Biochemist: The target is the nitrite reductase (NAD(P)H) small subunit.

Target sequence: MSQQWKAICKVTDIPVLGSRVVHRANQPNVAIFRNSEDKVFALLDRCPHKGGPLSQGIVFGERVACPLHNWNIQLDSGSAVAPDEGCTQKFSVKLEDGQVYLDAAELNVIMLSEAAAA

Starting minibinder sequence: MSKKEARKLKNRVTHIHKMAVILKMHGYDSDEIRNIKEELKKVYIAIMSGDYKEINDKVYKKLKKWRKKLKKKLKKYGIKVDDDD

Structural biologist: Every structure and binding outcome we discuss is computed, and none is measured.

Biochemist: Is swapping binder Ser49 to Glu favourable or unfavourable for binding?

Structural biologist: Neither; it looks neutral in the prediction. Position 49 is on helix 2, and neither serine nor glutamate makes lasting contact with the target there. The starting design remains our baseline.

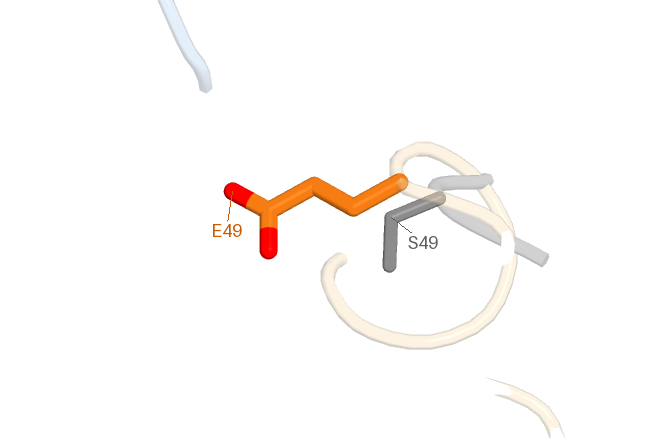
Binder Ser49 to Glu, with the old side chain gray and the new one orange; target residues, blue in close-ups, are too distant to appear here. Each close-up shows one of several predicted models, with close polar atoms joined by dashes; the text follows the consensus of the predictions, so the two can differ.

Biochemist: Would the Met25 to Leu variant bind more weakly than the baseline, or more strongly?

Structural biologist: More strongly, by prediction. Met25, on binder helix 1, rests against target Pro53, whereas leucine only grazes target Pro53 and Gln56. Leucine is less flexible and might cost less to hold in place, but the contacts don't explain the gain. Leu25 joins the baseline.

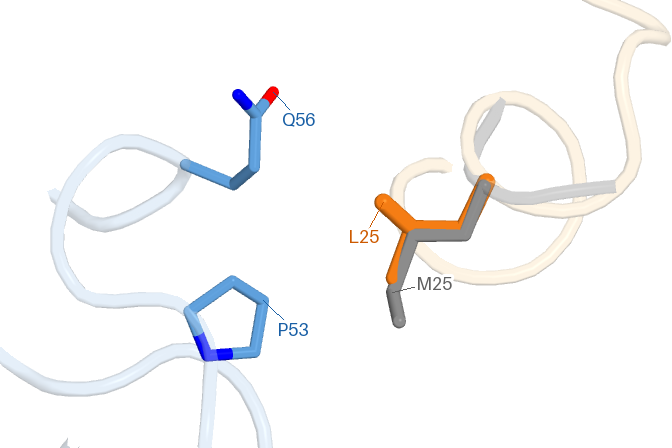
Binder Met25 to Leu, beside target Pro53 and Gln56.

Biochemist: Does His17 to Val in the binder compromise binding?

Structural biologist: Yes, predicted binding falls sharply. This helix 1 histidine lies against target Ile58, while the shorter valine hardly reaches target Ile58 and Pro67. Binder Tyr44 also loses its contact with target Ala65 and its hydrogen bond to target Asn70, and binder Ile45 leaves target Ile58.

Binder Ile22 now meets target Leu68, and binder Lys37 hydrogen-bonds to target Gln56, but these apparently don't compensate. I infer that the ring helps seat both helices. His17 stays.

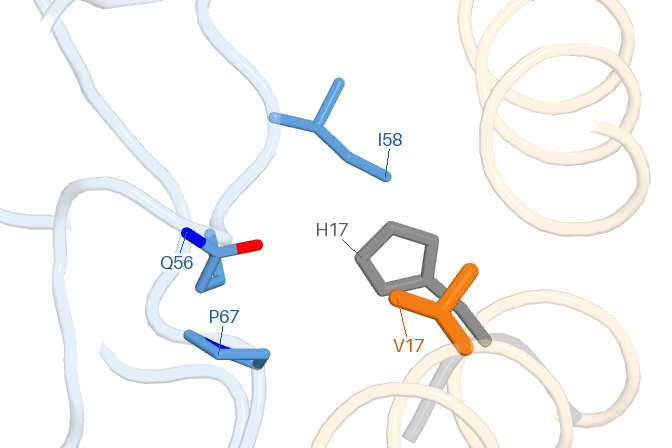
Binder His17 to Val, with target Gln56, Ile58 and Pro67.

Biochemist: Would binder Tyr44 to Leu help or hurt the interaction?

Structural biologist: Hurt, and badly, in the model. From helix 2, tyrosine covers target Ile58, Phe60, Ala65 and Asn70, and hydrogen-bonds to that asparagine. Leucine keeps only the Ile58 contact.

Other contacts shift too: binder His17 and Ile45 leave target Ile58, and binder Lys24 loses its hydrogen bond to target Gln56, although binder Ile22, Ile45 and Met48 find new partners. Hydrophobicity alone seems a poor substitute for a broad ring with a polar tip, so the baseline keeps Tyr44.

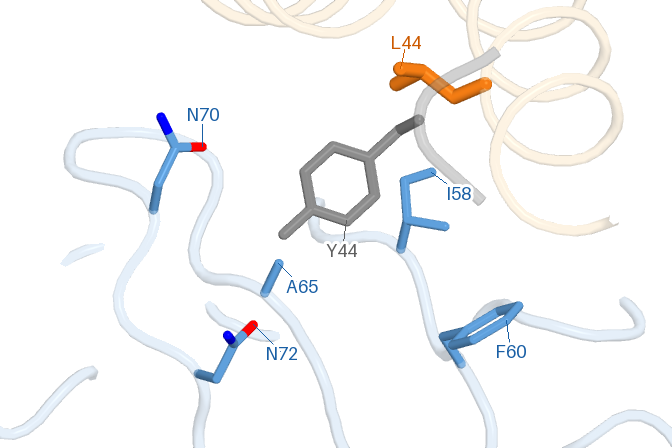
Binder Tyr44 to Leu, with target Ile58, Phe60, Ala65, Asn70 and Asn72.

Biochemist: Is binder Lys24 to His a favourable swap or an unfavourable one?

Structural biologist: Unfavourable, the prediction says. Lys24, on helix 1, both lies against target Gln56 and hydrogen-bonds to it. Histidine preserves the packing but loses the bond, probably because it lacks the reach and flexibility to place a donor there. Lys24 is retained.

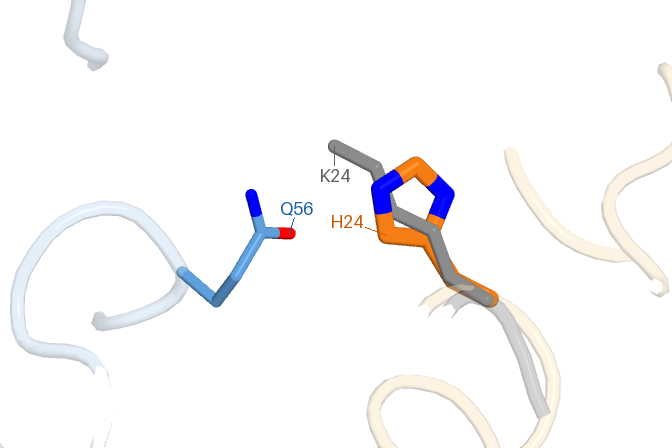
Binder Lys24 to His, next to target Gln56.

Biochemist: Would the His17 to Phe variant bind the target more weakly or more strongly?

Structural biologist: Stronger binding is expected. Where histidine packs against target Ile58, phenylalanine spans target Gly57, Ile58 and Pro67. Its larger, nonpolar face plausibly suits this patch, since glycine leaves the backbone accessible and isoleucine and proline offer hydrocarbon surfaces. The baseline now carries Phe17 along with Leu25.

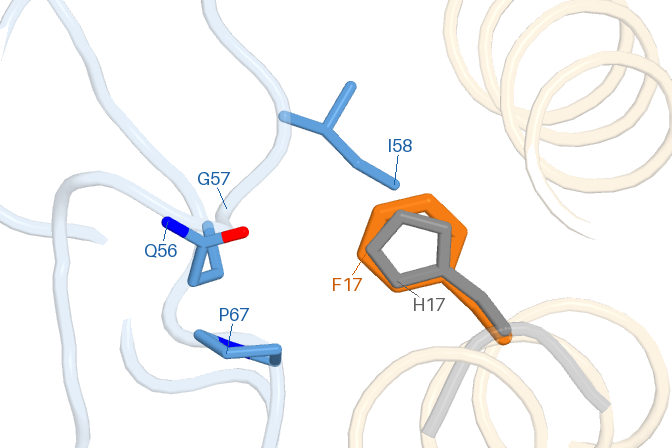
Binder His17 to Phe, with target Gln56, Gly57, Ile58 and Pro67.

Biochemist: Does binder Trp66 to His compromise binding relative to that baseline?

Structural biologist: No, predicted binding roughly matches it. Position 66 belongs to helix 3, and neither ring has a steady partner on the target. That doesn't tell us whether losing a bulky tryptophan affects the binder's own stability. Trp66 stays.

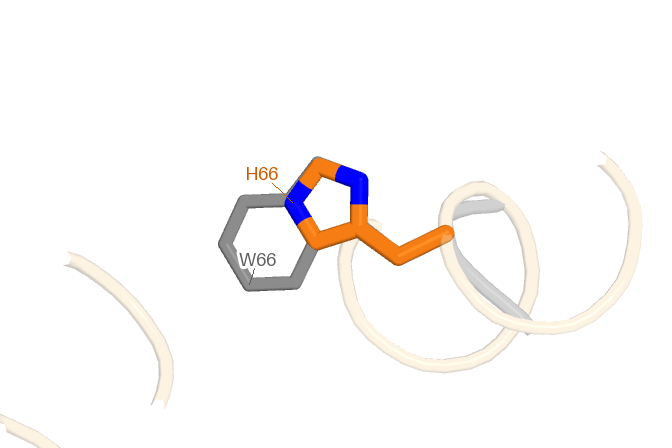
Close-up of the binder's Trp66 to His swap.

Biochemist: Would binder Asp83 to Glu help or hurt?

Structural biologist: Neither, really, as modelled. Aspartate in this tail loop has no persistent target contact, while the glutamate variant makes a hydrogen bond from its backbone to target His69. A bond from a presumably mobile tail may barely repay the cost of ordering it. The baseline keeps Asp83.

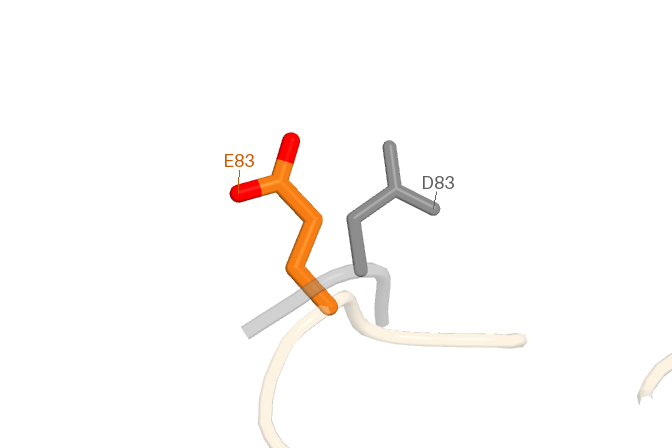
Close-up of the binder's Asp83 to Glu swap.

Biochemist: With Phe17 and Leu25 in the binder, is Ser49 to Glu favourable or unfavourable?

Structural biologist: Again the computed effect is neutral. Both side chains at this helix 2 position still lack a settled target contact, so the added negative charge seems to have nothing to engage. Ser49 remains.

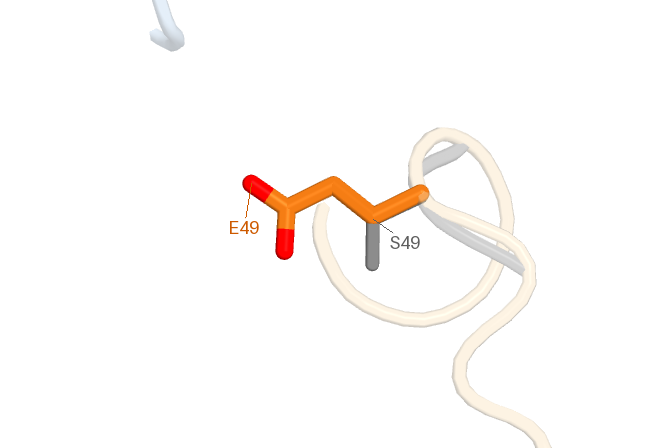
Close-up of Ser49 to Glu in the binder.

Biochemist: Would the Thr14 to Ala variant be a weaker binder than the baseline, or a stronger one?

Structural biologist: Probably neither; they are predicted to be roughly equal. Threonine on helix 1 sits against target Asn70, and alanine does too. That suggests a small side chain is enough, with threonine's hydroxyl and extra methyl adding little. Thr14 is kept.

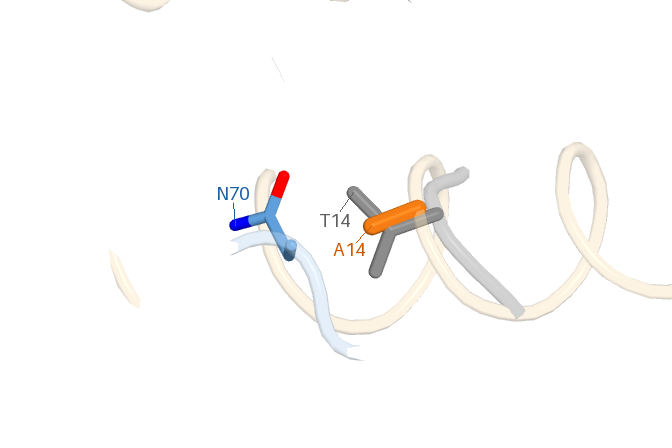
Binder Thr14 to Ala, beside target Asn70.

Biochemist: Does binder Phe17 to Asn compromise the interaction?

Structural biologist: Yes, severely, according to the prediction. The ring's packing across target Gly57, Ile58 and Pro67 gives way to glancing contacts with target Gln56, Ile58 and Pro67. Binder Tyr44 also loses target Ala65 and Asn70, including the Asn70 hydrogen bond.

New contacts form from binder Lys18, Lys37 and Lys41 to target Pro67, Gln56 and Leu17, respectively, without rescuing the variant. A small polar amide seems ill suited to covering this largely nonpolar patch. Phe17 stays.

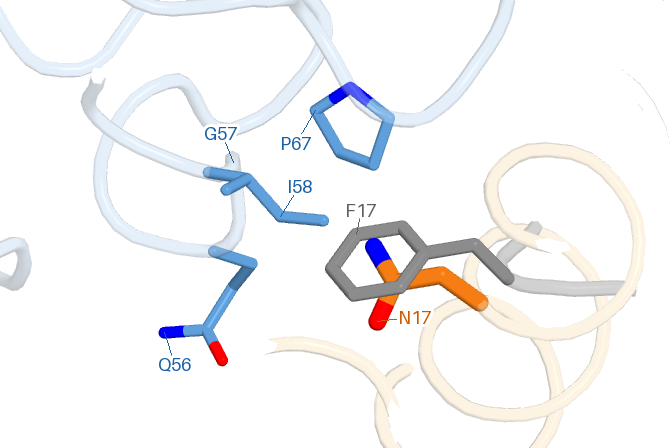
Binder Phe17 to Asn, with target Gln56, Gly57, Ile58 and Pro67.

Biochemist: Would Val59 to Leu in the binder help or hurt?

Structural biologist: Neither, in the model. This helix 3 position makes no stable target contact with either residue, so leucine's extra carbon presumably adds nothing to the interface. The baseline is unchanged.

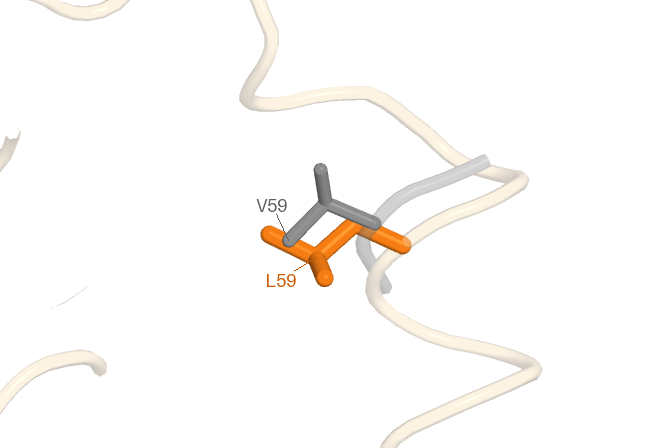
Close-up of the binder's Val59 to Leu swap.

Biochemist: Is binder Phe17 to Leu favourable or unfavourable for binding?

Structural biologist: It is predicted to be strongly unfavourable. Leucine still meets target Ile58 and Pro67, but misses Gly57. Binder Lys24 loses its hydrogen bond to target Gln56, and binder Tyr44 no longer packs against target Phe60 and Asn70.

Valine, asparagine and leucine all fare poorly here, and each disturbs Tyr44, while histidine serves and phenylalanine does better. My inference is that a flat aromatic ring matters beyond simple hydrophobicity, perhaps by setting how the neighbouring side chains meet the target. Phe17 is retained.

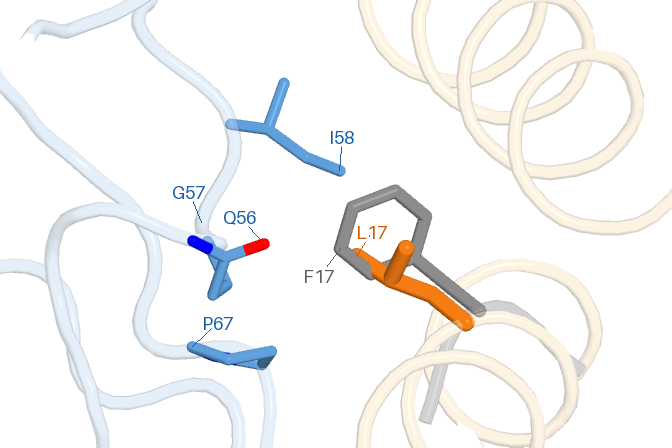
Binder Phe17 to Leu, with target Gln56, Gly57, Ile58 and Pro67.

Biochemist: Would the Asp85 to Glu variant bind more weakly or more strongly?

Structural biologist: About equally, by prediction. Aspartate at the binder's very end only brushes target His69, and glutamate holds no steady contact. So faint a contact appears dispensable. Asp85 stays.

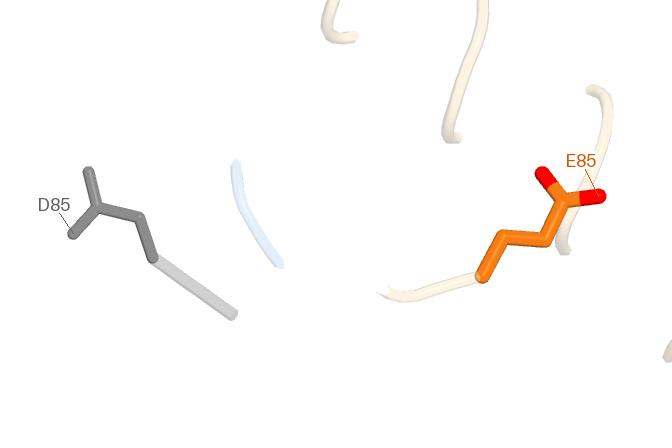
Binder Asp85 to Glu, with the old binder laid onto the new pose.

Biochemist: Does binder Lys53 to Ser compromise binding relative to the baseline?

Structural biologist: No, modelled binding is much the same. Neither residue engages the target consistently from this loop, which suggests that lysine's length and positive charge contribute little to the interaction. The swap isn't carried forward.

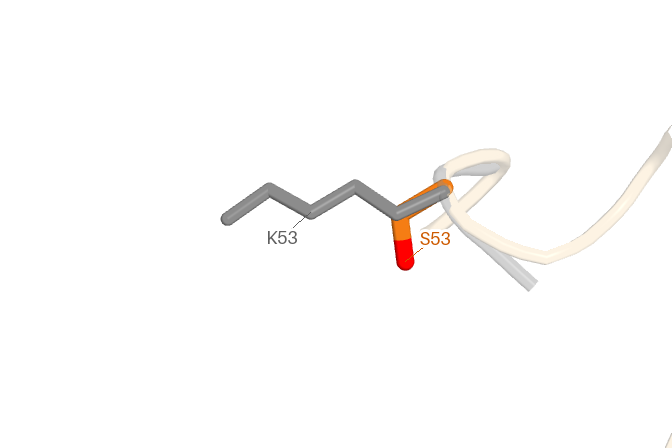
Close-up of the binder's Lys53 to Ser swap.

Biochemist: Would binder Tyr44 to Glu help or hurt the interaction with the target?

Structural biologist: It is predicted to hurt greatly. In the baseline, tyrosine lies across target Ile58, Phe60, Ala65 and Asn70 and hydrogen-bonds to target Asn70 and Asn72. The glutamate variant can't be placed reliably on the target, so I can't describe its contacts. Removing the ring and bringing a charge to a mostly nonpolar surface is a likely cause. Tyr44 stays.

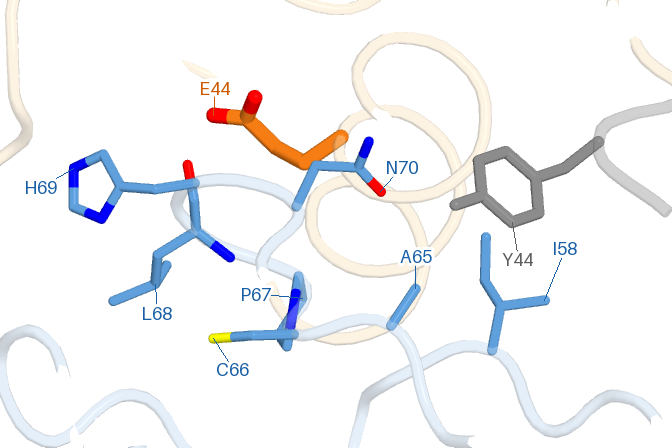
Binder Tyr44 to Glu, with the variant laid onto the earlier design's pose near target residues including Ile58, Ala65, Pro67 and Asn70.

Biochemist: Which design comes out best overall?

Structural biologist: The one combining Met25 to Leu and His17 to Phe. It is predicted to bind far better than the starting design, and its interface is modelled with confidence.

Final sequence: MSKKEARKLKNRVTHIFKMAVILKLHGYDSDEIRNIKEELKKVYIAIMSGDYKEINDKVYKKLKKWRKKLKKKLKKYGIKVDDDD

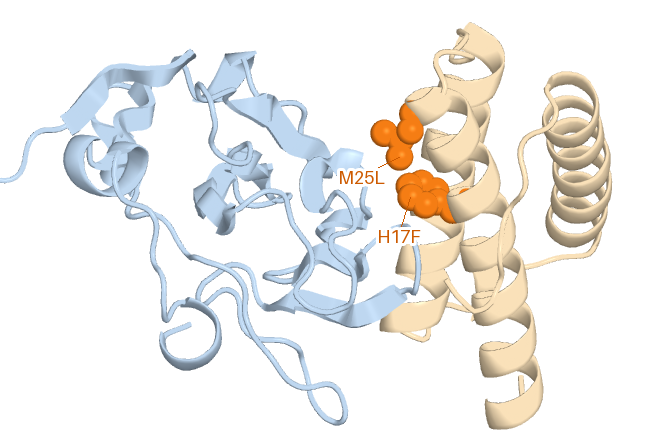
The whole final complex, with the target pale blue, the binder pale orange and the changed side chains, Phe17 and Leu25, as orange spheres.

Biochemist: So what does this target want from a binder?

Structural biologist: The predictions favour two aromatic side chains around target Ile58. At binder position 17, phenylalanine is the best of those tried, covering target Gly57, Ile58 and Pro67. At binder position 44, tyrosine combines packing over target Ile58, Phe60 and Ala65 with hydrogen bonds to target Asn70 and Asn72.

Nearby, they favour a long hydrogen-bond donor, binder Lys24, for target Gln56, and leucine over methionine at binder position 25. Either threonine or alanine serves at binder position 14.

The modelled interface also uses binder Lys18, which hydrogen-bonds to the backbone of target Leu68, and binder Val21, against target Gln56 and Pro67. Binder Lys41, Ile45 and Met48 together cover target Ile58 and Phe60. No variant changes those five binder positions, so their preferences remain open.

The swaps at binder positions 49, 53, 59, 66, 83 and 85 offer no clear predicted gain. What the predictions argue against is shortening Lys24 to histidine and, above all, trading the ring at 17 or 44 for a smaller, non-aromatic side chain, even a hydrophobic one.